The binder covers a mostly helical surface of the Shedu protein SduA C-terminal domain-containing protein from Enterobacteriaceae. Together with a short strand and a loop, the helices present several leucines among acidic and other polar side chains. The binder is a nanobody of 113 residues.

Target sequence, which may be one domain of the protein: MKKLVKHTYSSANALVQLDDFEKMLSSNQTLNEQKQVLPFFKTRPDLSLLISHQLPILRFADCYAHEFDIYGDFVADLIVGDSKTNEYLLIEFENGNEDSIFKRKGKKATPDWAPRFESAHSQIMDWIWKLEDMRSSIDFTNTFGARRAKFNGLIITGKGMNLDPQEIDRLDWRTSSTTIGTSKILCLSFDDLLENFKLHISLYK

Starting design: DVQLVESGGGLVQPGGSLRLSCAASESISRFYNMAWYRQGPGEQRELVAVILSFGITNYADSVKGRFTISRDNAKNMVYLLMSNLRPEDTAVYYCNRGLRPPWGQGTQVTVSS

Here is the predicted structure of the unmutated complex.
């Protein structure tokens, strides 16, 4: 398994990286995961850590890894964590489109979950399953420092979405009202992420 | 979009408490960030408290430990409980959906002995 990189969050660097993020979102109607999103975060560790600071489960992060290998079976786009509490967030990025979460189509009055959203959700479930399966291994302890490491997931997808009230309720039910064992899989759009970053930096500098 | 109406301000002595209310014209989803701002005489509007989509609350240093933001989605309400009020807390208080204009009329809080 790839080692986690220790990094001390810098609010000054995060402010610069946030300005870059806002420019990327304002300059593009849509975002491509492979060409834009993944390369963007790979070079911006402070903003990558800041993703977790906006969530109830992981309020502080001091370590991360991009393209985190999970025992040769899976690769997570990003993991961030608090090495002192042994809490970690597994992140899947997807495209930033208006239909990234729900696809309206055809015969159905109610839109379907987008296939890439379902795939991202399933991938995170497999990542958590594999980490739980390997919890007693020496490699696990060498990576996370303890067997009692705690994992949650986050899907970051969607841009310029205009979800209706039913779609909002369906997403809330999927992400906030359900658990997988003791774990949750949360979801933020890129627009939500930008707003959350701006609110955080406005309060904490 | 959503209209927000602030209420619950008034005159209070230093050390006193007030609960501000923010009524929304339509359902406030738990996916929306909600915030309280204030603007003192001759000052710029400043962010005071935020409740994020997942229920995380954050506060400006000047009010941390004294103010509590909360929401009741069933009632379409957001609250700001202010305790141990100081003269420096005198301002018009505004409720807002995250960073978004437009601003409502606000509710006046005056802390004076």
């Amino acid at each position: 398994m790839k080692k986690l990189v220790k990094h001390t969050y810098s609010s000054a660097n995060a402010l610069v990286q946030l300005d870059d993020f806002e420019k990327m979102l304002s300059s593009n109607q849509t975002l491509n995961e492979q060409k834009q999103v993944l390369p963007f975060f790979k070079t911006r560790p402070d903003l990558s850590l800041l993703i977790s600071h906006q969530l109830p489960i992981l309020r502080f992060a001091d370590c991360y890894a991009h393209e985190f290998d999970i025992y040769g079976d899976f690769v997570a786009d990003l993991i961030v964590g608090d090495s002192k509490t042994n809490e970690y967030l597994l992140i899947e990025f997807e495209n930033g489109n208006e239909d990234s979460i729900f696809k309206r189509k055809g015969k159905k009055a109610t839109p379907d979950w987008a296939p890439r959203f379902e795939s991202a959700h399933s991938q995170i479930m497999d990542w958590i399953w594999k980490l739980e399966d390997m919890r007693s291994s020496i490699d696990f302890t060498n990576t996370f420092g303890a067997r009692r490491a705690k994992f949650n997931g986050l899907i970051i997808t969607g841009k310029g979405m205009n979800l209706d009230p039913q779609e909002i309720d369906r997403l809330d039910w999927r992400t906030s009202s359900t658990t997988i064992g003791t774990s949750k899989i949360l979801c933020l759009s890129f627009d939500d992420l930008l707003e959350n970053f701006k609110l955080h930096i406005s309060l904490y500098k | 979009d959503v209209q927000l109406v602030e209420s619950g301000g008034g005159l209070v002595q230093p050390g006193g408490s007030l609960r501000l209310s923010c009524a929304a014209s339509e359902s406030i989803s738990r996916f929306y960030n909600m915030a309280w701002y204030r603007q003192g005489p001759g000052e710029q509007r400043e962010l005071v408290a935020v409740i994020l989509s997942f229920g995380i609350t954050n506060y400006a240093d000047s009010v941390k430990g004294r103010f509590t933001i909360s929401r009741d989605n069933a009632k379409n309400m957001v609250y700001l409980l202010m305790s141990n009020l100081r003269p420096e807390d005198t301002a018009v208080y505004y409720c807002n959906r995250g960073l978004r204009p437009p601003w409502g009329q606000g509710t006046q809080v005056t802390v004076s002995s």

Numbering runs sequentially along each chain and follows no antibody scheme. All structures and outcomes here are computed predictions, untested by experiment. Each candidate is made from the best design so far and compared with it.

The interaction made by the Asn33Trp candidate is predicted to lose much of its strength against the starting design. The binder's Asn33, in CDR1, hydrogen bonds to target Glu195 and Asn196 and rests against Leu199. The candidate cannot be placed reliably, but a bulky indole probably fits poorly where a small amide makes those bonds.

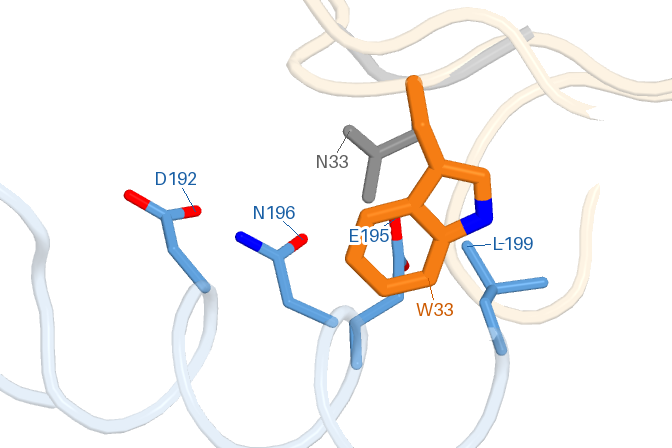
Asn33Trp is laid onto the earlier pose near target Glu195, Asn196 and Leu199, with the old side chain gray, the new one orange and target residues blue. The close-ups each come from a single predicted structure, whose polar contacts are dashed; a bond that most other predictions lack is treated as absent in the text.

Should Phe54Ile/Asn58Tyr/Leu99Arg be adopted, the target is expected to be held far more weakly. In CDR2, Phe54 lies against target Leu55, Pro56, Leu186 and Leu188, and the binder's Asn58 hydrogen bonds to target Arg59. In CDR3, Leu99 meets target Glu195, Lys198 and Leu199. No trustworthy complex emerges, and with three contact points changed, no single replacement can be blamed.

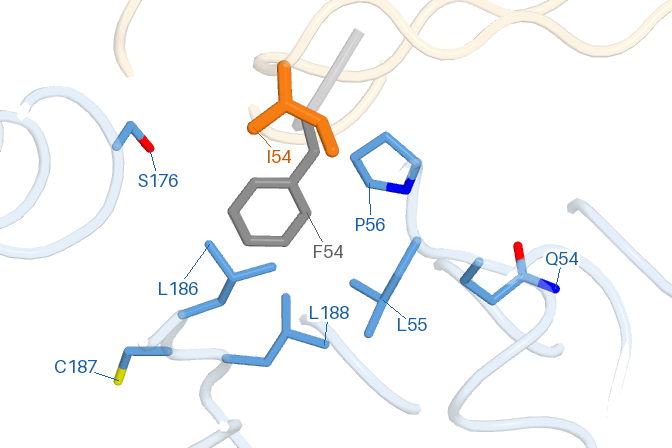
Phe54Ile is laid onto the earlier pose beside target Leu55, Pro56, Leu186 and Leu188.

For the Leu52His candidate, the predicted affinity declines. Leu52 in CDR2 sits against target Gln54, which histidine only grazes, perhaps because a flat, polar ring fills the space less well. CDR1 contacts also change: the binder's Arg30 trades its salt bridge with target Asp172 for a hydrogen bond to Asn162 of the target.

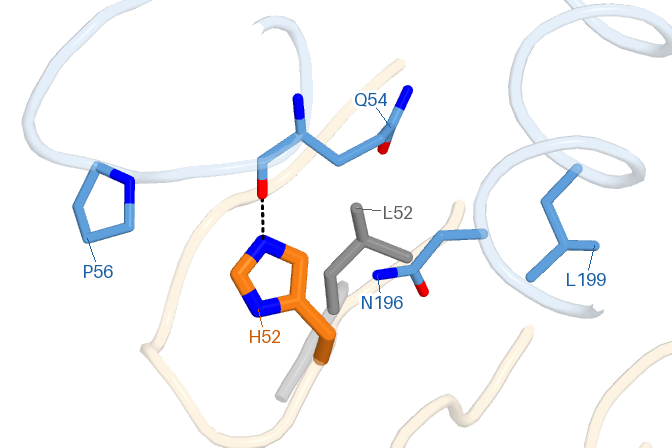
Leu52His is shown with target Gln54, Pro56, Asn196 and Leu199.

Asn33Thr is predicted to leave this binder less able to bind the target. Threonine keeps the bond to target Asn196 and the contact with Leu199, but loses the bond to Glu195, plausibly because its reach is shorter. A new backbone hydrogen bond between the binder's Leu99 and target Glu195 does not appear to compensate.

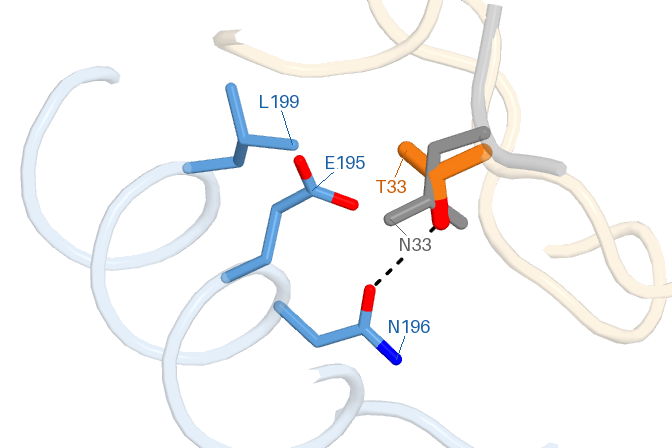
Asn33Thr is shown with target Glu195, Asn196 and Leu199.

The modelled interaction made by the Phe54Tyr candidate gains strength over the starting design. The ring keeps its nonpolar neighbours on the target, Leu55, Pro56, Leu186 and Leu188. It now also meets target Thr175 and hydrogen bonds to the backbone of Cys187. The hydroxyl seems to anchor the ring to the strand without sacrificing hydrophobic contact. Tyr54 is carried forward.

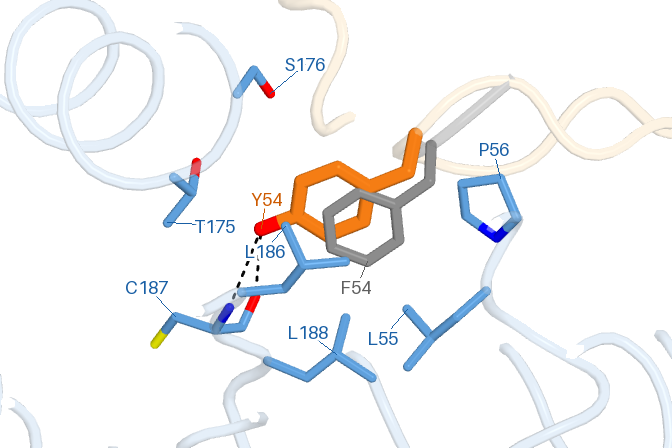
Phe54Tyr is shown with target Pro56, Thr175, Leu186, Cys187 and Leu188.

With Phe31Leu adopted, the target is expected to be held more tightly. In CDR1, leucine keeps contact with target Leu171 and Asp172 and gives up Ile168, which the binder's Tyr32 picks up. The binder's Val50 and Leu52 gain contacts with target Leu203 and Leu199 respectively, though its Asn58 loses target Tyr204. The smaller side chain may let the loops settle better. Leu31 is carried forward.

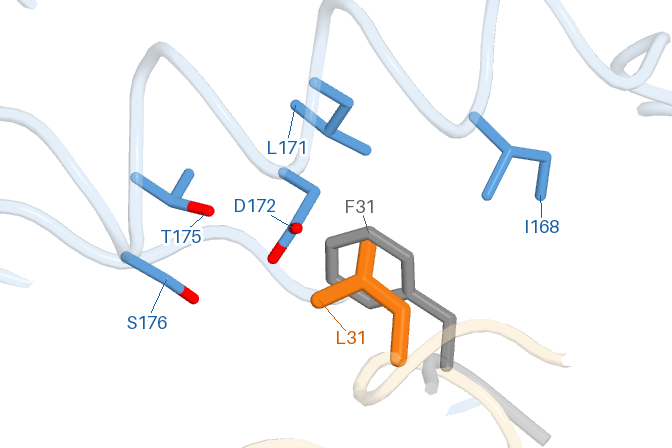
Phe31Leu is shown with target Ile168, Leu171 and Asp172.

For the Leu31Ile candidate, the computed affinity declines. Isoleucine still touches target Asp172 but exchanges Leu171 for Ile168. The binder's Ser53 loses its hydrogen bond to target Asn196, although its Asn58 regains target Tyr204. Since the two side chains are equal in size, branching next to the backbone is the likely drawback.

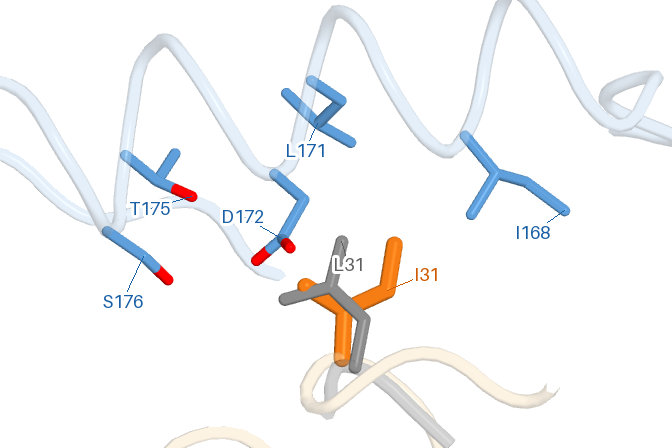
Leu31Ile is shown with target Ile168, Leu171 and Asp172.

Arg30Ser/Ser53Gly/Ile56Val is predicted to leave the binder about as able to bind as before. In CDR1, serine replaces arginine's salt bridge to target Asp172 with a hydrogen bond. In CDR2, glycine drops the bond to target Asn196, while valine keeps isoleucine's partners. The lost contacts may matter little, or the effects may offset one another. The set is not kept.

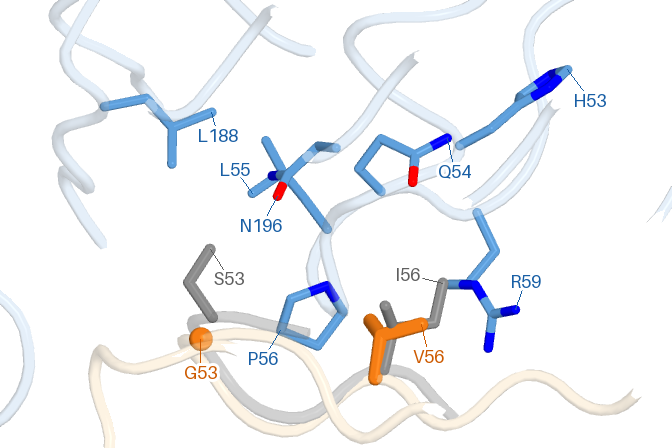
Ile56Val and Ser53Gly are shown with target Gln54, Pro56, Arg59 and Asn196.

The modelled interaction made by Ile56Val alone keeps roughly the strength of the best design so far. Both side chains lie against target Gln54, Leu55, Pro56 and Arg59, so isoleucine's extra carbon appears dispensable. The binder keeps Ile56.

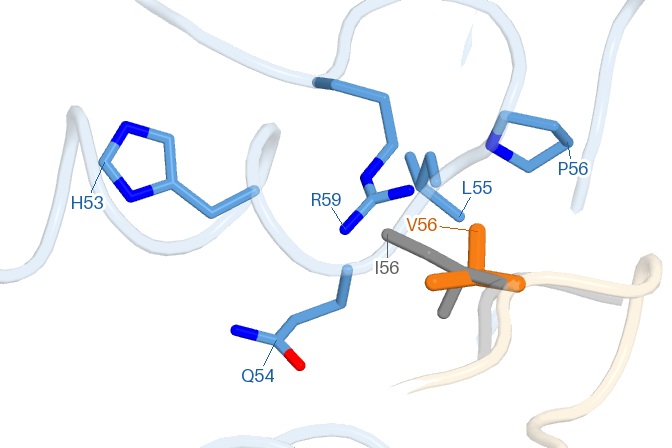
Ile56Val is shown with target Gln54, Leu55, Pro56 and Arg59.

Should Leu31Ala/Leu52Glu/Tyr54Glu be adopted, the predicted hold on the target will be far weaker. Beforehand, the binder's Leu31 meets target Leu171, its Leu52 meets target Leu199, and its Tyr54 covers the strand. The new contacts are unknown because the candidate has no dependable placement. Trimming one hydrophobic side chain and putting two carboxylates near leucines is probably costly, but the effects cannot be separated.

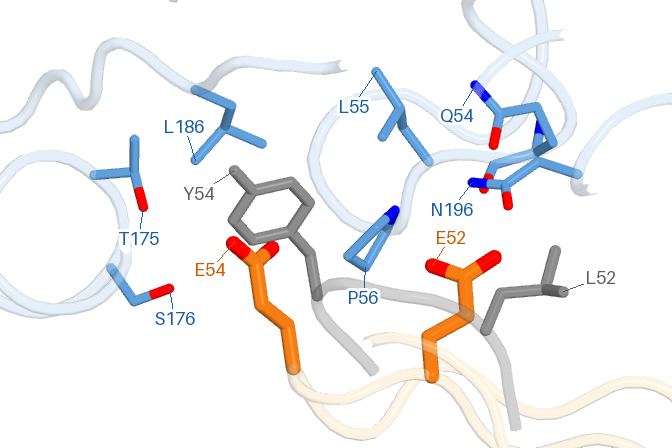
Tyr54Glu and Leu52Glu are laid onto the earlier pose near target Gln54, Pro56, Thr175, Leu186 and Asn196.

For Arg30Ser alone, the predicted affinity holds about steady. Arginine forms a salt bridge with target Asp172, touches Ser176 and hydrogen bonds to Ser177, whereas serine only hydrogen bonds to Asp172. Arginine's extra contacts may just repay the cost of desolvating and ordering a long, charged side chain. The best design so far is unchanged.

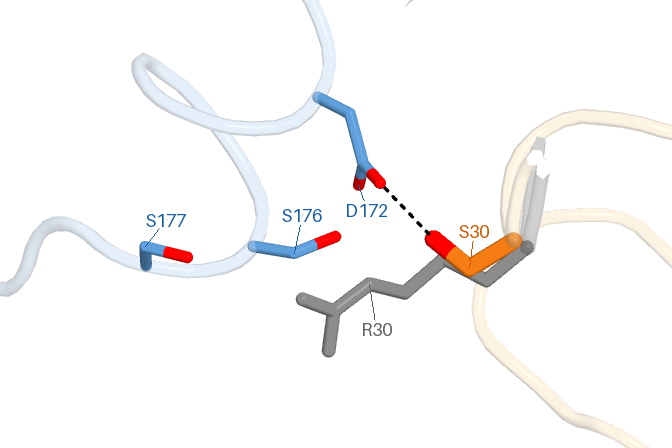
Arg30Ser is shown with target Asp172, Ser176 and Ser177.

Arg30Tyr/Thr57Glu/Gly98Met is expected to leave the binder far less able to bind. Tyrosine touches target Asp172 and Ser176 without arginine's polar bonds, and position 57 in CDR2 has no lasting target contact before or after. In CDR3, methionine presses against target Glu195 and Leu199, which glycine hardly reaches. The binder's Leu47, Val50 and Leu52 all lose contacts along that same helix. Crowding by methionine is one possible cause, but it is not tested alone.

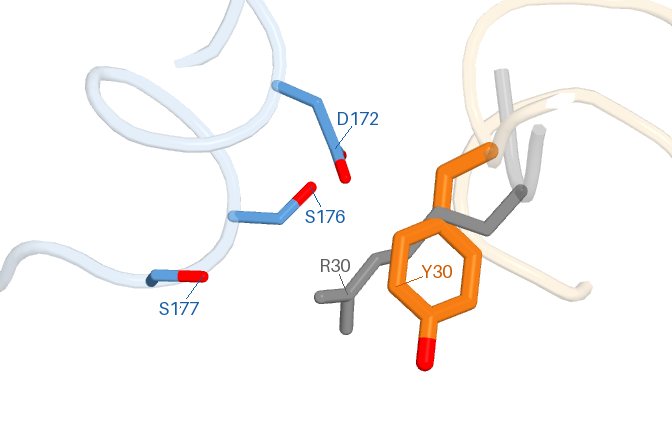
Arg30Tyr is shown with target Asp172, Ser176 and Ser177.

The interaction made by the Arg30His candidate is computed to stay about as strong as that of the best design so far. Histidine gives up the salt bridge but hydrogen bonds to target Asp172 and Ser176, again suggesting that a hydrogen bond suffices here. It is not carried forward.

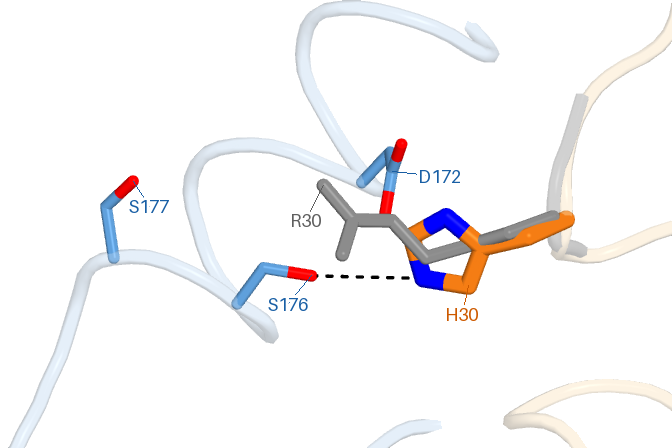
Arg30His is shown with target Asp172, Ser176 and Ser177.

Should Arg30Ser/Ile56Val/Thr57Ile be adopted, the target is predicted to be held more tightly. Serine again bonds to target Asp172, and valine keeps target Gln54, Leu55, Pro56 and Arg59. The binder's new Ile57 just brushes target Arg59. Because the first two replacements are each neutral alone, Thr57Ile or its combination with them probably brings the gain, though so faint a contact does not explain it. All three are carried forward.

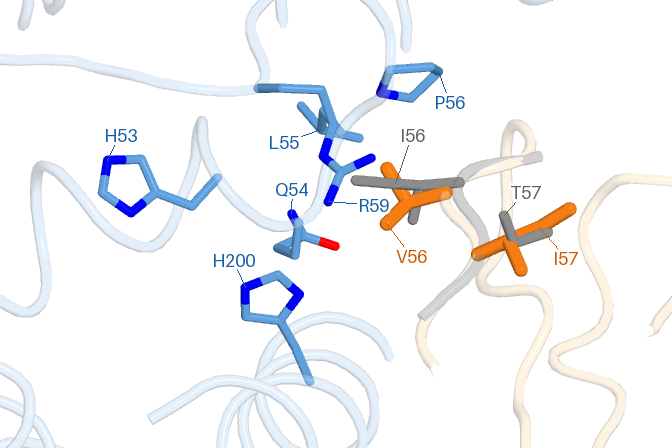
Ile56Val and Thr57Ile are shown with target Gln54, Leu55, Pro56 and Arg59.

For the Tyr59Val candidate, the modelled affinity is essentially unchanged. Either side chain at this CDR2 position only skims target Leu203, so the ring seems to contribute little to the interface. The binder keeps Tyr59.

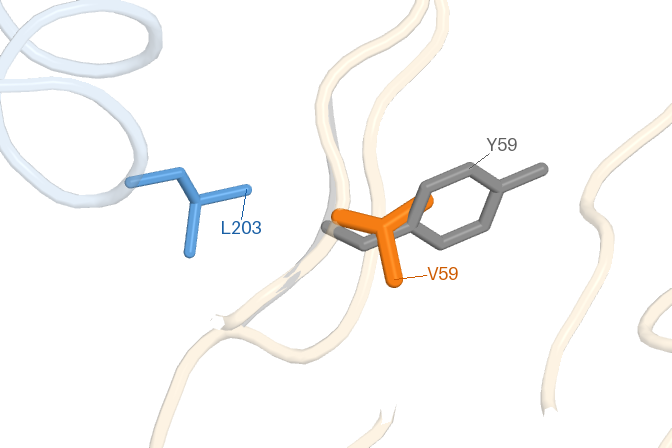
Tyr59Val is shown with target Leu203.

Leu52Asn/Asn58Asp/Tyr59Phe is predicted to leave the binder much less able to bind. At binder position 52, contacts with target Gln54, Asn196, Leu199 and His200 give way to a hydrogen bond to the Gln54 backbone. The binder's Asp58 gains a salt bridge with target Arg59 and bonds to target His53 and Tyr204, but loses His200 and Leu203. Its Phe59 remains peripheral, and its Tyr54 loses target Thr175. The new polar bonds apparently cannot replace the lost close contacts, although no replacement is isolated.

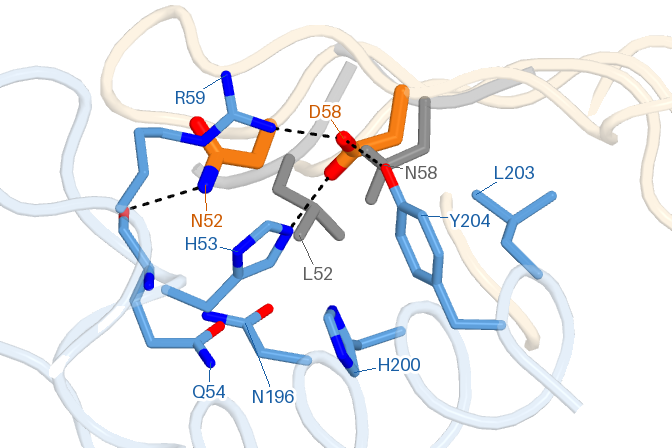
Asn58Asp and Leu52Asn are shown with target His53, Gln54, Arg59, His200 and Tyr204.

The best design overall carries Arg30Ser/Phe31Leu/Phe54Tyr/Ile56Val/Thr57Ile. It is predicted to bind far better than the starting design, and its interface is modelled with confidence.

Final design: DVQLVESGGGLVQPGGSLRLSCAASESISSLYNMAWYRQGPGEQRELVAVILSYGVINYADSVKGRFTISRDNAKNMVYLLMSNLRPEDTAVYYCNRGLRPPWGQGTQVTVSS

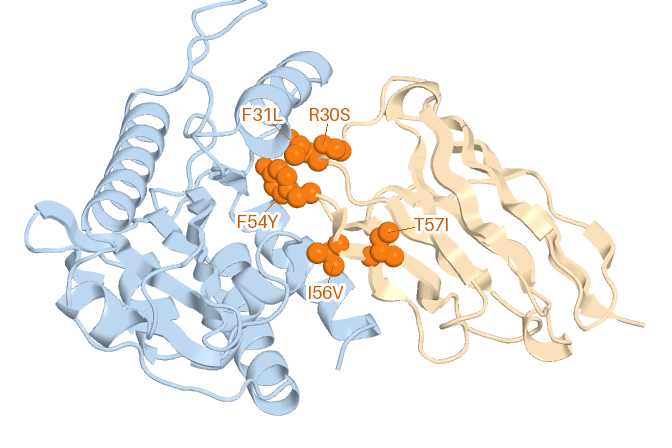
The whole final complex shows the target in pale blue and the binder in pale orange, with side chains that differ from the start as orange spheres.

The predictions favor a binder that covers the target's leucines with nonpolar side chains and places hydrogen bonds beside them. CDR2 carries much of the interface. It does best with tyrosine at 54, lying on target Pro56, Leu186 and Leu188 and bonding to the Cys187 backbone. Leucine suits binder position 52, and either valine or isoleucine suits 56. Isoleucine at 57 is favored in the company of the binder's Ser30 and Val56.

In CDR1, the predictions favor leucine at 31 over phenylalanine or isoleucine, and asparagine at 33 to reach both target Glu195 and Asn196. Binder position 30 accepts serine, histidine or arginine as a polar partner for target Asp172. The binder's Leu47, Val50, Asn58 and Leu99 cover the target's last helix around Leu199 and Leu203, though none is varied alone.

The replacements to avoid in the binder are tryptophan or threonine at 33, histidine at 52 and isoleucine at 31. On the less direct evidence of combined replacements, the predictions also disfavor acidic side chains in CDR2, loss of the ring at 54, and added bulk or charge at 98 and 99.